# Design review: a nanobody against an integrase DNA-binding domain

The site on this target, an integrase DNA-binding domain-containing protein from Sphingomonadaceae, poses a mixed chemical problem. Its strands and loops combine glycines, which offer only backbone, with scattered hydrophobic side chains and flexible, positively charged arginines and lysines. A binder has to cover this surface while paying for the water it strips from the polar groups.

Target sequence: MLTDAAVRRIKPRDKAFKTQDMHGMYLLVQPGGGRYWRWDYRHDGKRGTVALGVYPNVSLKEARERRENARKLLEKGINPSSYGKLTRGVAAFRPEIRSPPSPTNG

Starting nanobody (VHH, 118 residues): QVQLVESGGGLVQPGGSLRLSCVASGFTISGDDMNWFRQAPGKEREFVAGVTFSGGRTYYADSVKGRFTVSRDDAKNTVYLQMNSLKPEDTGVYYCKRIDPFDLDELWGQGTQVTVSS

Modelled complex:
């Protein structure tokens, strides 16, 4: 199980690696500095992966919330891969440079 | 179709400089992390430099720190690698790589040859 402090201190290595949280969620750390929240799941004997966002734009707390929301969609028979694209669409619409307070949805 | 095209490679003497360009077409790079890798003959492809989409942070392999500078110009849909103080060990094919944080697939360019030799 990750903590905010542990995530903040993770450094890229010469190769990509995963740092596990819980329930199949992990942070994928790229050598080029990208840090991506991913969720590996199993459903009806099949496996899949959902992109949950980019650290630090998406915090550990928000990544866990997004994983839970994707899990609920999966239980309703909705493809959780579509969930990742929906969350990206919102992030791409509101650029980081606006200097406003934190987003209302979290 | 989507693609990355590298250019600017060539033959250069040790101590020389080159500037590589990577032009994206079929998509915009503004939401993507962009990386440079290289592959020497008989070796595995290795990370060289990267620039993130958020905050424009840059990262470098230890072997190139202080000599190479990666940058991005999202308006021109282009990533650059400025290579100074080149060494024979920098010889290889240089690849541009796009990482879309929300797409599980990776996109590579076809590469540009850099040869550092007297």
């Amino acid at each position: 199980m990750l903590t905010d402090a542990a995530v903040r201190r993770i450094k890229p290595r010469d190769k990509a690696f995963k740092t596990q949280d819980m329930h199949g969620m992990y942070l994928l750390v790229q050598p080029g500095g990208g840090r991506y929240w991913r969720w590996d799941y199993r459903h009806d004997g099949k496996r899949g992966t959902v992109a949950l966002g980019v650290y630090p734009n998406v915090s550990l707390k928000e990544a866990r919330e997004r994983r839970e929301n994707a899990r609920k969609l999966l239980e309703k028979g909705i493809n959780p891969s579509s969930y990742g694209k929906l969350t990206r669409g919102v992030a791409a619409f509101r650029p980081e440079i606006r200097s406003p307070p934190s987003p209302t949805n979290g | 179709q989507v693609q990355l095209v590298e250019s600017g490679g060539g033959l250069v003497q040790p101590g020389g400089s080159l500037r590589l360009s990577c032009v994206a077409s079929g998509f915009t790079i503004s939401g993507d992390d962009m990386n440079w890798f290289r592959q020497a003959p008989g070796k595995e492809r290795e990370f060289v430099a990267g620039v993130t989409f958020s905050g424009g942070r840059t990262y470098y392999a230890d072997s190139v720190k202080g000599r190479f500078t990666v940058s991005r110009d999202d308006a021109k849909n282009t990533v650059y690698l400025q290579m100074n103080s080149l060494k024979p060990e920098d010889t290889g094919v240089y690849y541009c790589k796009r990482i879309d944080p929300f797409d599980l697939d990776e996109l590579w360019g076809q590469g540009t040859q850099v040869t550092v030799s007297s």

Nothing here has been assayed: all structures and effects on binding are a model's predictions. Numbering is sequential along each chain and follows no antibody scheme. Residues belong to the binder unless marked as the target's.

At the start, Asp33 in CDR1 hydrogen-bonds to target Tyr36, which Ile99 and Pro101 of CDR3 also contact. Framework Phe47 joins Thr52 and Tyr59 of CDR2 in covering the target's Pro31 to Gly33 stretch. Arg57 and Arg98 each lie near a target arginine.

## Phenylalanine 102 to tyrosine

In the Tyr102 mutant, the binder's predicted hold on the target is stronger than at the start. Phe102, in CDR3, rests only against target Gly53, whereas tyrosine also reaches target Val54, Gly84 and Arg88. The hydroxyl probably suits this partly polar surface while the ring preserves the packing. This mutant becomes the running best.

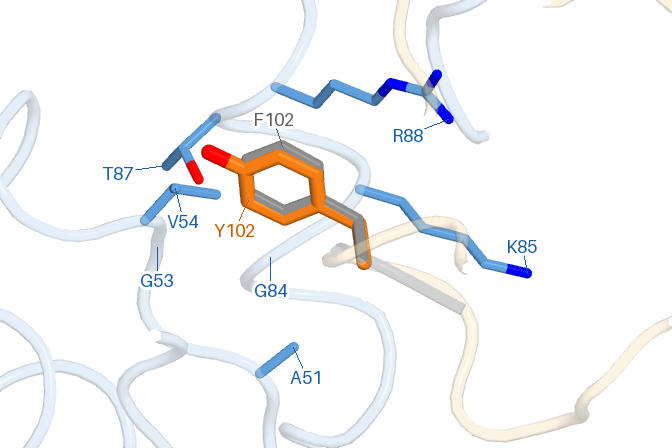
Phenylalanine 102 to tyrosine, with the old side chain gray, the new one orange and target residues, including Gly53, Val54, Gly84 and Arg88, blue. Throughout, dashed lines are the polar contacts of just the one model drawn; some don't hold up in repeat predictions, and the text doesn't count them.

## Aspartate 33 to threonine, leucine 104 to phenylalanine

These swaps are predicted to leave the binder far less potent than the running best. Asp33 supplies the hydrogen bond to target Tyr36, and Leu104 in CDR3 lies against target Arg38 and Thr49. The mutant cannot be placed reliably, so a broken bond and an oversized ring are both only conjectures.

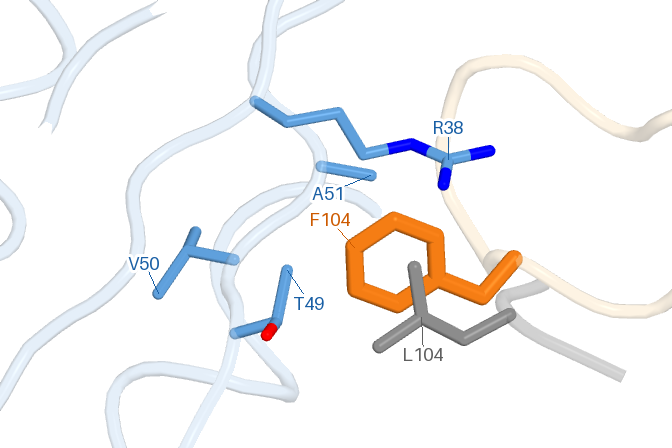
Leucine 104 to phenylalanine, beside target Arg38, Thr49 and Ala51.

## Serine 54 to aspartate, tyrosine 59 to isoleucine

This CDR2 pair is a predicted loss for binding. Ser54 only grazes target Asn57 in the running best, and aspartate merely brushes target Pro56 instead. Tyr59 spans target Pro12, Gly32 and Gly33, of which isoleucine keeps just Gly32. A flat ring plausibly covers glycine backbone better than a branched chain, though either swap could be responsible.

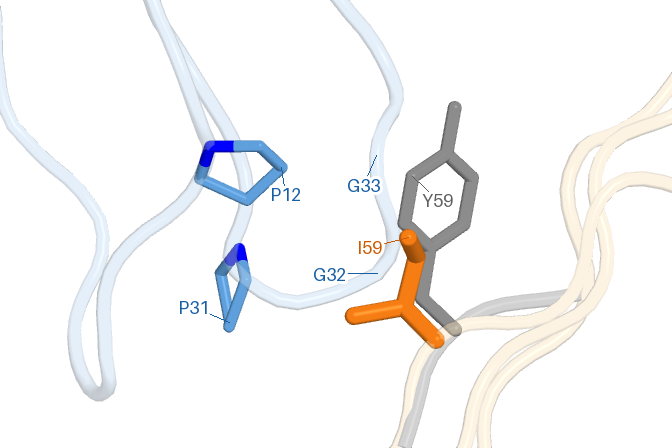
Tyrosine 59 to isoleucine, with target Pro12, Pro31, Gly32 and Gly33.

## Aspartate 33 to glycine, serine 54 to asparagine, aspartate 103 to serine

Modelled affinity after these swaps falls sharply from the running best, and no dependable pose emerges. Ser54 is marginal beforehand, as is CDR3's Asp103, which skims target Arg38 and Lys85. Removing the Asp33 side chain from target Tyr36 is therefore the likeliest cause, but it is not isolated.

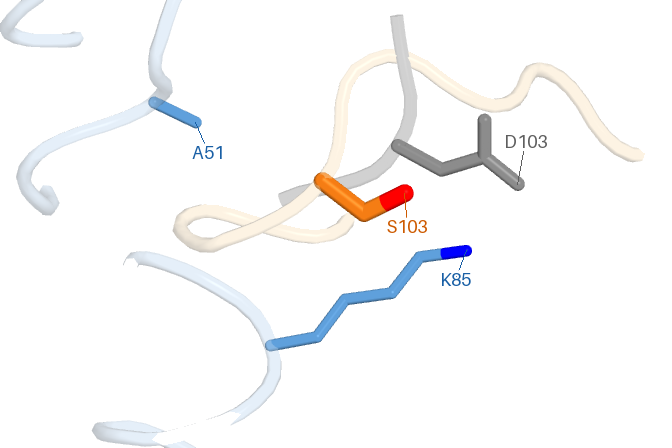
Aspartate 103 to serine, near target Ala51 and Lys85.

## Arginine 57 to glutamate

Computationally, the binder carrying Glu57 binds unfavorably compared with the running best. Arg57 in CDR2 sits near target Arg35, so reversing its charge should relieve repulsion. Yet glutamate hardly reaches that arginine, the pose shifts, and framework Glu44 loses its salt bridge to target Lys15. The mutant seems to give up one ion pair without securing another.

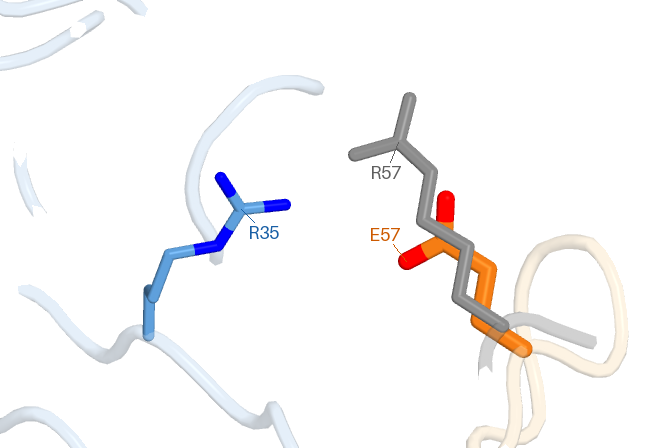
Arginine 57 to glutamate, with target Arg35.

## Phenylalanine 53 to tyrosine, serine 54 to leucine, aspartate 103 to serine

In this mutant, the computed hold on the target is stronger. Tyr53 keeps the old ring's contact with target Val54, Leu54 settles against target Val54 and Asn57, and Ser103 makes no lasting contact.

The binder also shifts. Tyr102 gains a backbone hydrogen bond with target Arg38, Leu104 trades target Thr49 for target Leu28 and Tyr36, and Pro101 leaves target Val54. Added nonpolar packing in CDR2 may help reseat CDR3, but the credit belongs to the set. All three swaps are carried forward.

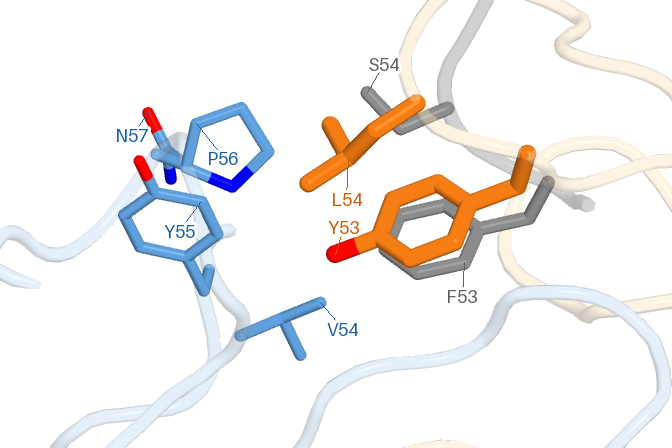
Serine 54 to leucine and phenylalanine 53 to tyrosine, beside target Val54 through Asn57.

## Leucine 104 to valine

This swap may render the binder far less potent than the running best, according to the model. Leucine reaches target Leu28, Tyr36 and Arg38, while the shorter valine meets target Arg38 and Thr49. In the shifted pose Pro101 regains target Val54, but Tyr102 loses its backbone bond with target Arg38 and its contact with target Ala51. Leucine's reach appears to seat the surrounding loop.

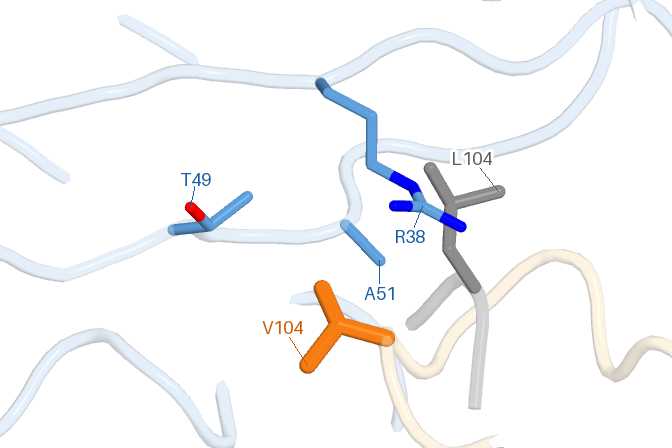
Leucine 104 to valine near target Arg38, Thr49 and Ala51, with the old binder laid onto the new pose.

## Isoleucine 29 to phenylalanine, tyrosine 53 to valine, leucine 54 to glycine

Together these are a large predicted loss for binding. Position 29 in CDR1 has no stable contact either way. Val53 and Gly54 abandon the patch formed by target Val54 and Asn57, probably for lack of reach. As the binder moves, Asp33 loses its packing against target Tyr36 and Tyr102 its backbone bond with target Arg38, while Pro101 and Leu104 pick up target Val54 and Thr49, respectively.

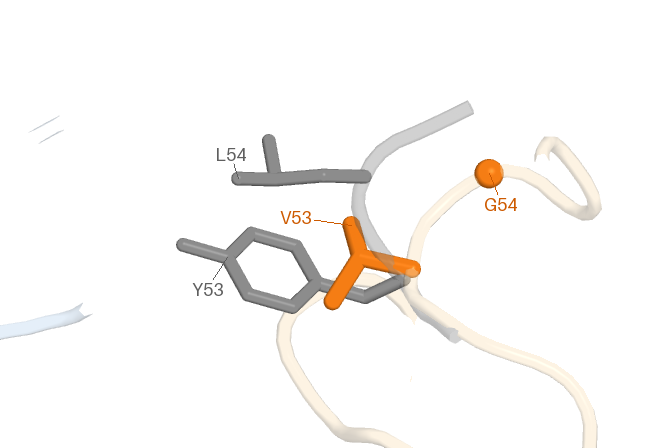
Leucine 54 to glycine and tyrosine 53 to valine, with the old binder laid onto the new pose and no target residue close enough to draw.

## Asparagine 35 to aspartate, arginine 57 to glutamate

Predicted affinity following these swaps increases over the running best. Position 35 in CDR1 only brushes target Gly32, before and after. Glu57 now forms a salt bridge with target Arg35, turning repulsion into attraction. Since the same swap fares worse alone in the earlier design, its value seems to depend on Asp35, the intervening swaps, or both. The pair joins the running best.

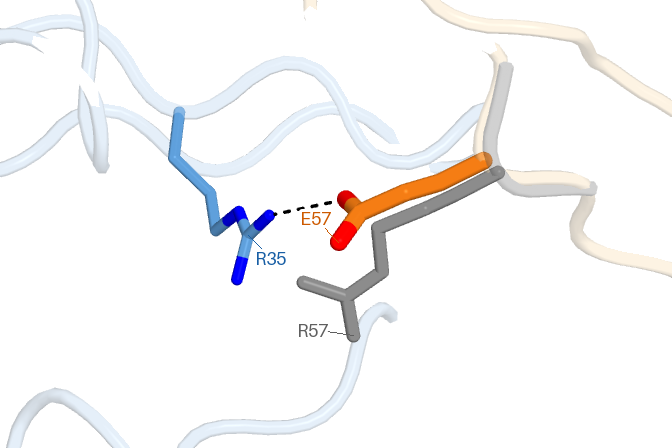
Arginine 57 to glutamate, shown with target Arg35.

## Aspartate 33 to glutamine, glycine 50 to serine, isoleucine 99 to aspartate

Computationally, this mutant binds very unfavorably compared with the running best, and its placement is uncertain. Beforehand, Asp33 bonds to target Tyr36, Ile99 lies against target Gln30 and Tyr36, and Gly50 in CDR2 skims target Gly32. Changing two partners of the target tyrosine, one from hydrophobic to charged, may undo that patch.

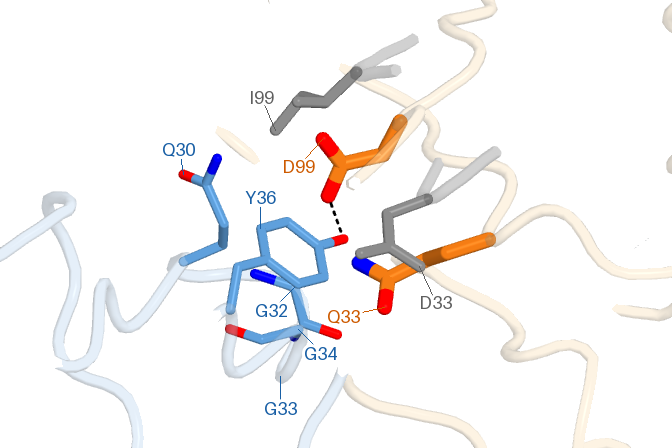
Aspartate 33 to glutamine and isoleucine 99 to aspartate, near target Gln30, Gly33 and Tyr36.

## Aspartate 35 to valine, arginine 98 to glycine

In this mutant, the modelled hold is much weaker, with no trustworthy pose. The old contacts do not explain it: Asp35 scarcely meets target Gly32, and Arg98 faces a like charge in target Lys85. These residues may instead support the binder's own loops, with glycine loosening the base of CDR3.

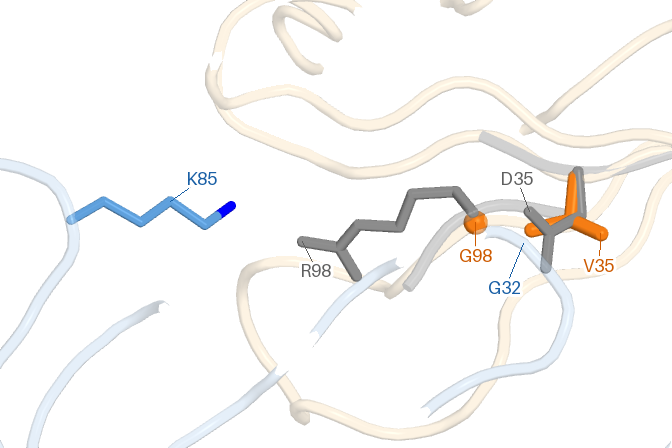
Aspartate 35 to valine and arginine 98 to glycine, laid onto the earlier design's pose near target Gly32 and Lys85.

## Aspartate 33 to serine, threonine 52 to leucine, arginine 98 to lysine

These swaps are expected to make the binder far less potent than the running best. Its position on the target is unresolved. Serine may be too short to bond with target Tyr36, and leucine may crowd target Gly33, where Thr52 rests. Lysine retains the positive charge that Arg98 holds near target Lys85.

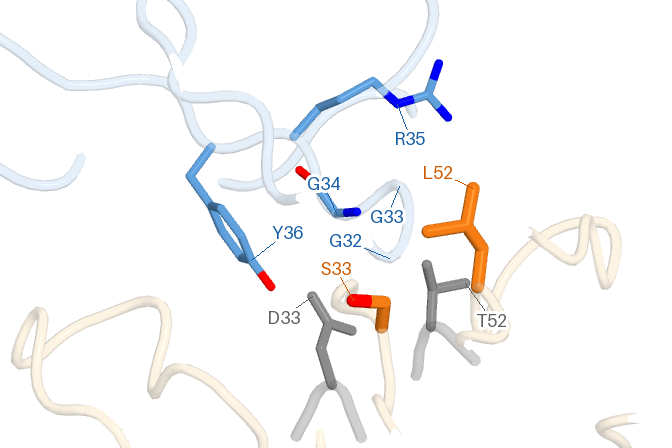
Threonine 52 to leucine and aspartate 33 to serine, along target Gly32 through Tyr36.

## Glycine 50 to tyrosine, tyrosine 59 to methionine, tyrosine 102 to tryptophan

This combination is a heavy computed loss for binding and yields no reliable pose. Tyr50 adds bulk near target Gly32, and Met59 removes the ring covering target Pro12, Gly32 and Gly33. Trp102 enlarges a residue already fitted among target Ala51, Gly53, Val54 and Tyr83 through Lys85. Any of these could spoil the fit.

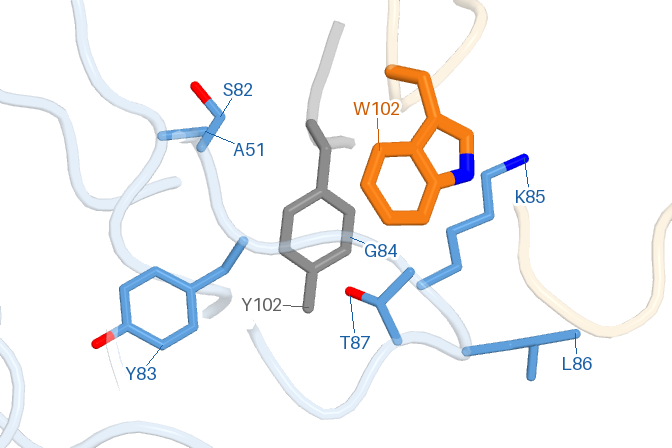
Tyrosine 102 to tryptophan, laid onto the earlier design's pose near target Ala51, Tyr83, Gly84 and Lys85.

## Tyrosine 59 to glutamine, proline 101 to isoleucine

Predicted affinity after this pair drops steeply from the running best, and the new contacts cannot be assigned with confidence. Glutamine lacks the flat face that Tyr59 presents to the target's glycines. Replacing Pro101 alters a contact with target Tyr36 and may also make CDR3 less rigid.

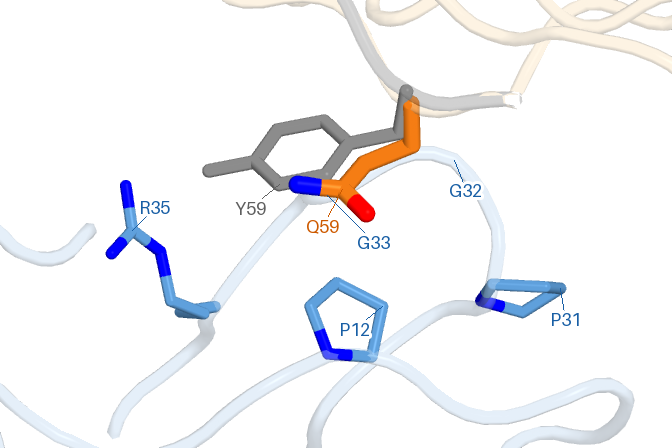
Tyrosine 59 to glutamine, laid onto the earlier design's pose near target Pro12, Gly32 and Gly33.

## Glutamate 57 to proline, arginine 98 to proline, tyrosine 102 to histidine

Computationally, this mutant compares very poorly with the running best and finds no convincing pose. Pro57 cannot form the salt bridge to target Arg35, and His102 offers a smaller ring to the surface around target Gly53 and Gly84. Both prolines also remove a backbone hydrogen-bond donor and could distort the binder.

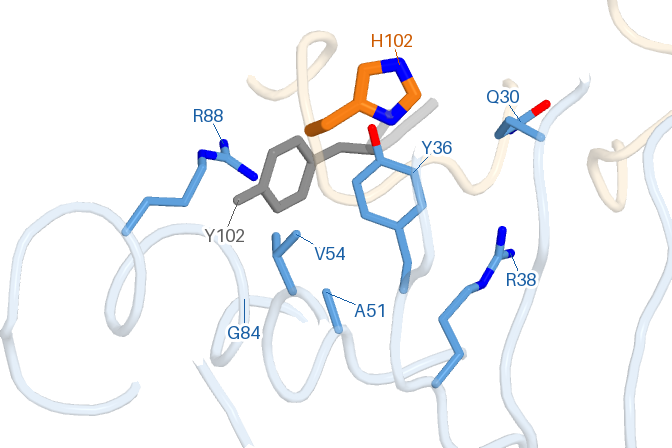
Tyrosine 102 to histidine, with target Tyr36, Arg38, Ala51, Val54 and Gly84.

## Aspartate 32 to leucine, tyrosine 53 to alanine, tyrosine 59 to arginine

In this mutant, the predicted hold is much weaker. Arg59 hydrogen-bonds to the backbone of target Pro12, Arg13 and Pro31 and forms a salt bridge with target Asp14. The pose shifts, and Glu44 pairs with target Lys15.

However, Leu32 in CDR1 forfeits aspartate's salt bridge to target Lys85, Ala53 and Leu54 lose their packing around target Val54, and Asp33 no longer lies snugly against target Tyr36. The new polar contacts apparently cannot repay those losses.

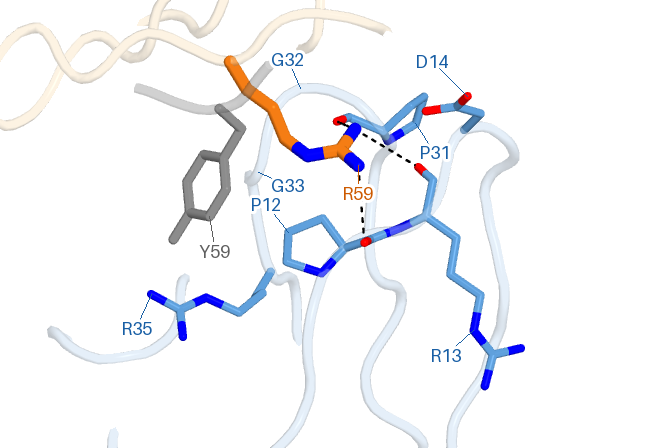
Tyrosine 59 to arginine, with target Pro12, Arg13, Asp14 and Pro31.

## Glycine 31 to tyrosine, leucine 104 to tyrosine

The model suggests these swaps render the binder far less potent than the running best. Position 31 in CDR1 exchanges a glancing contact with target Lys85 for one with target Arg88. Tyr104 meets target Arg38 and Thr49 but misses target Leu28 and Tyr36. The shifted pose gives Asp100 a salt bridge to target Arg88, while Tyr102 loses target Ala51 and its backbone bond with target Arg38. The resemblance to the Val104 mutant points to position 104 as the likely cause.

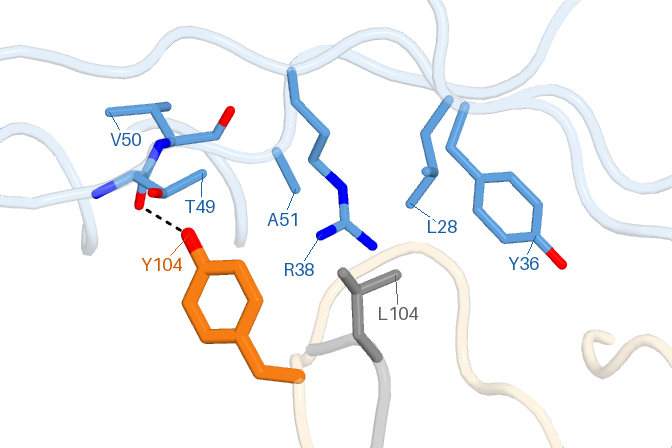
Leucine 104 to tyrosine, with target Leu28, Tyr36, Arg38 and Thr49.

## The final design

The best design overall carries asparagine 35 to aspartate, phenylalanine 53 to tyrosine, serine 54 to leucine, arginine 57 to glutamate, phenylalanine 102 to tyrosine and aspartate 103 to serine. It is predicted to bind far better than the start, through a confidently modelled interface.

Final sequence: QVQLVESGGGLVQPGGSLRLSCVASGFTISGDDMDWFRQAPGKEREFVAGVTYLGGETYYADSVKGRFTVSRDDAKNTVYLQMNSLKPEDTGVYYCKRIDPYSLDELWGQGTQVTVSS

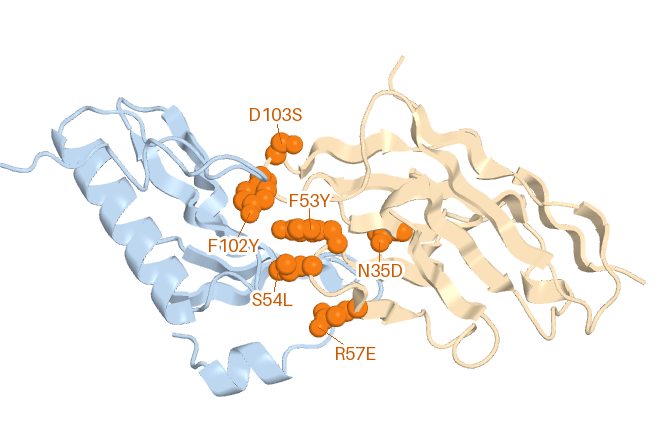
The final complex, with the target pale blue, the binder pale orange and side chains that differ from the start as orange spheres.

## What this target wants

The predictions favor tyrosine at 102, spread between target Gly53 and Gly84, and leucine at 104, reaching target Leu28, Tyr36 and Arg38. Single swaps support both choices.

The remaining preferences rest on combined swaps and modelled contacts. Target Tyr36 is best served by a hydrogen bond from Asp33 and nonpolar packing from Ile99 and Pro101. Target Val54 suits an aromatic ring at 53 beside leucine at 54, and the target's Gly32 and Gly33 suit the flat ring of Tyr59. Acids appear useful where the pose lets them pair: Glu57 with target Arg35, and Asp32 and Asp100 with target Lys85.

The predictions disfavor mutants that replace Asp33 or Tyr59, shrink 53 and 54, or put valine or an aromatic ring at 104. Every mutant that replaces Arg98 also fares badly, despite the like charge nearby, although none changes it alone. New salt bridges are favored only when the packing around target Tyr36 and Val54 survives.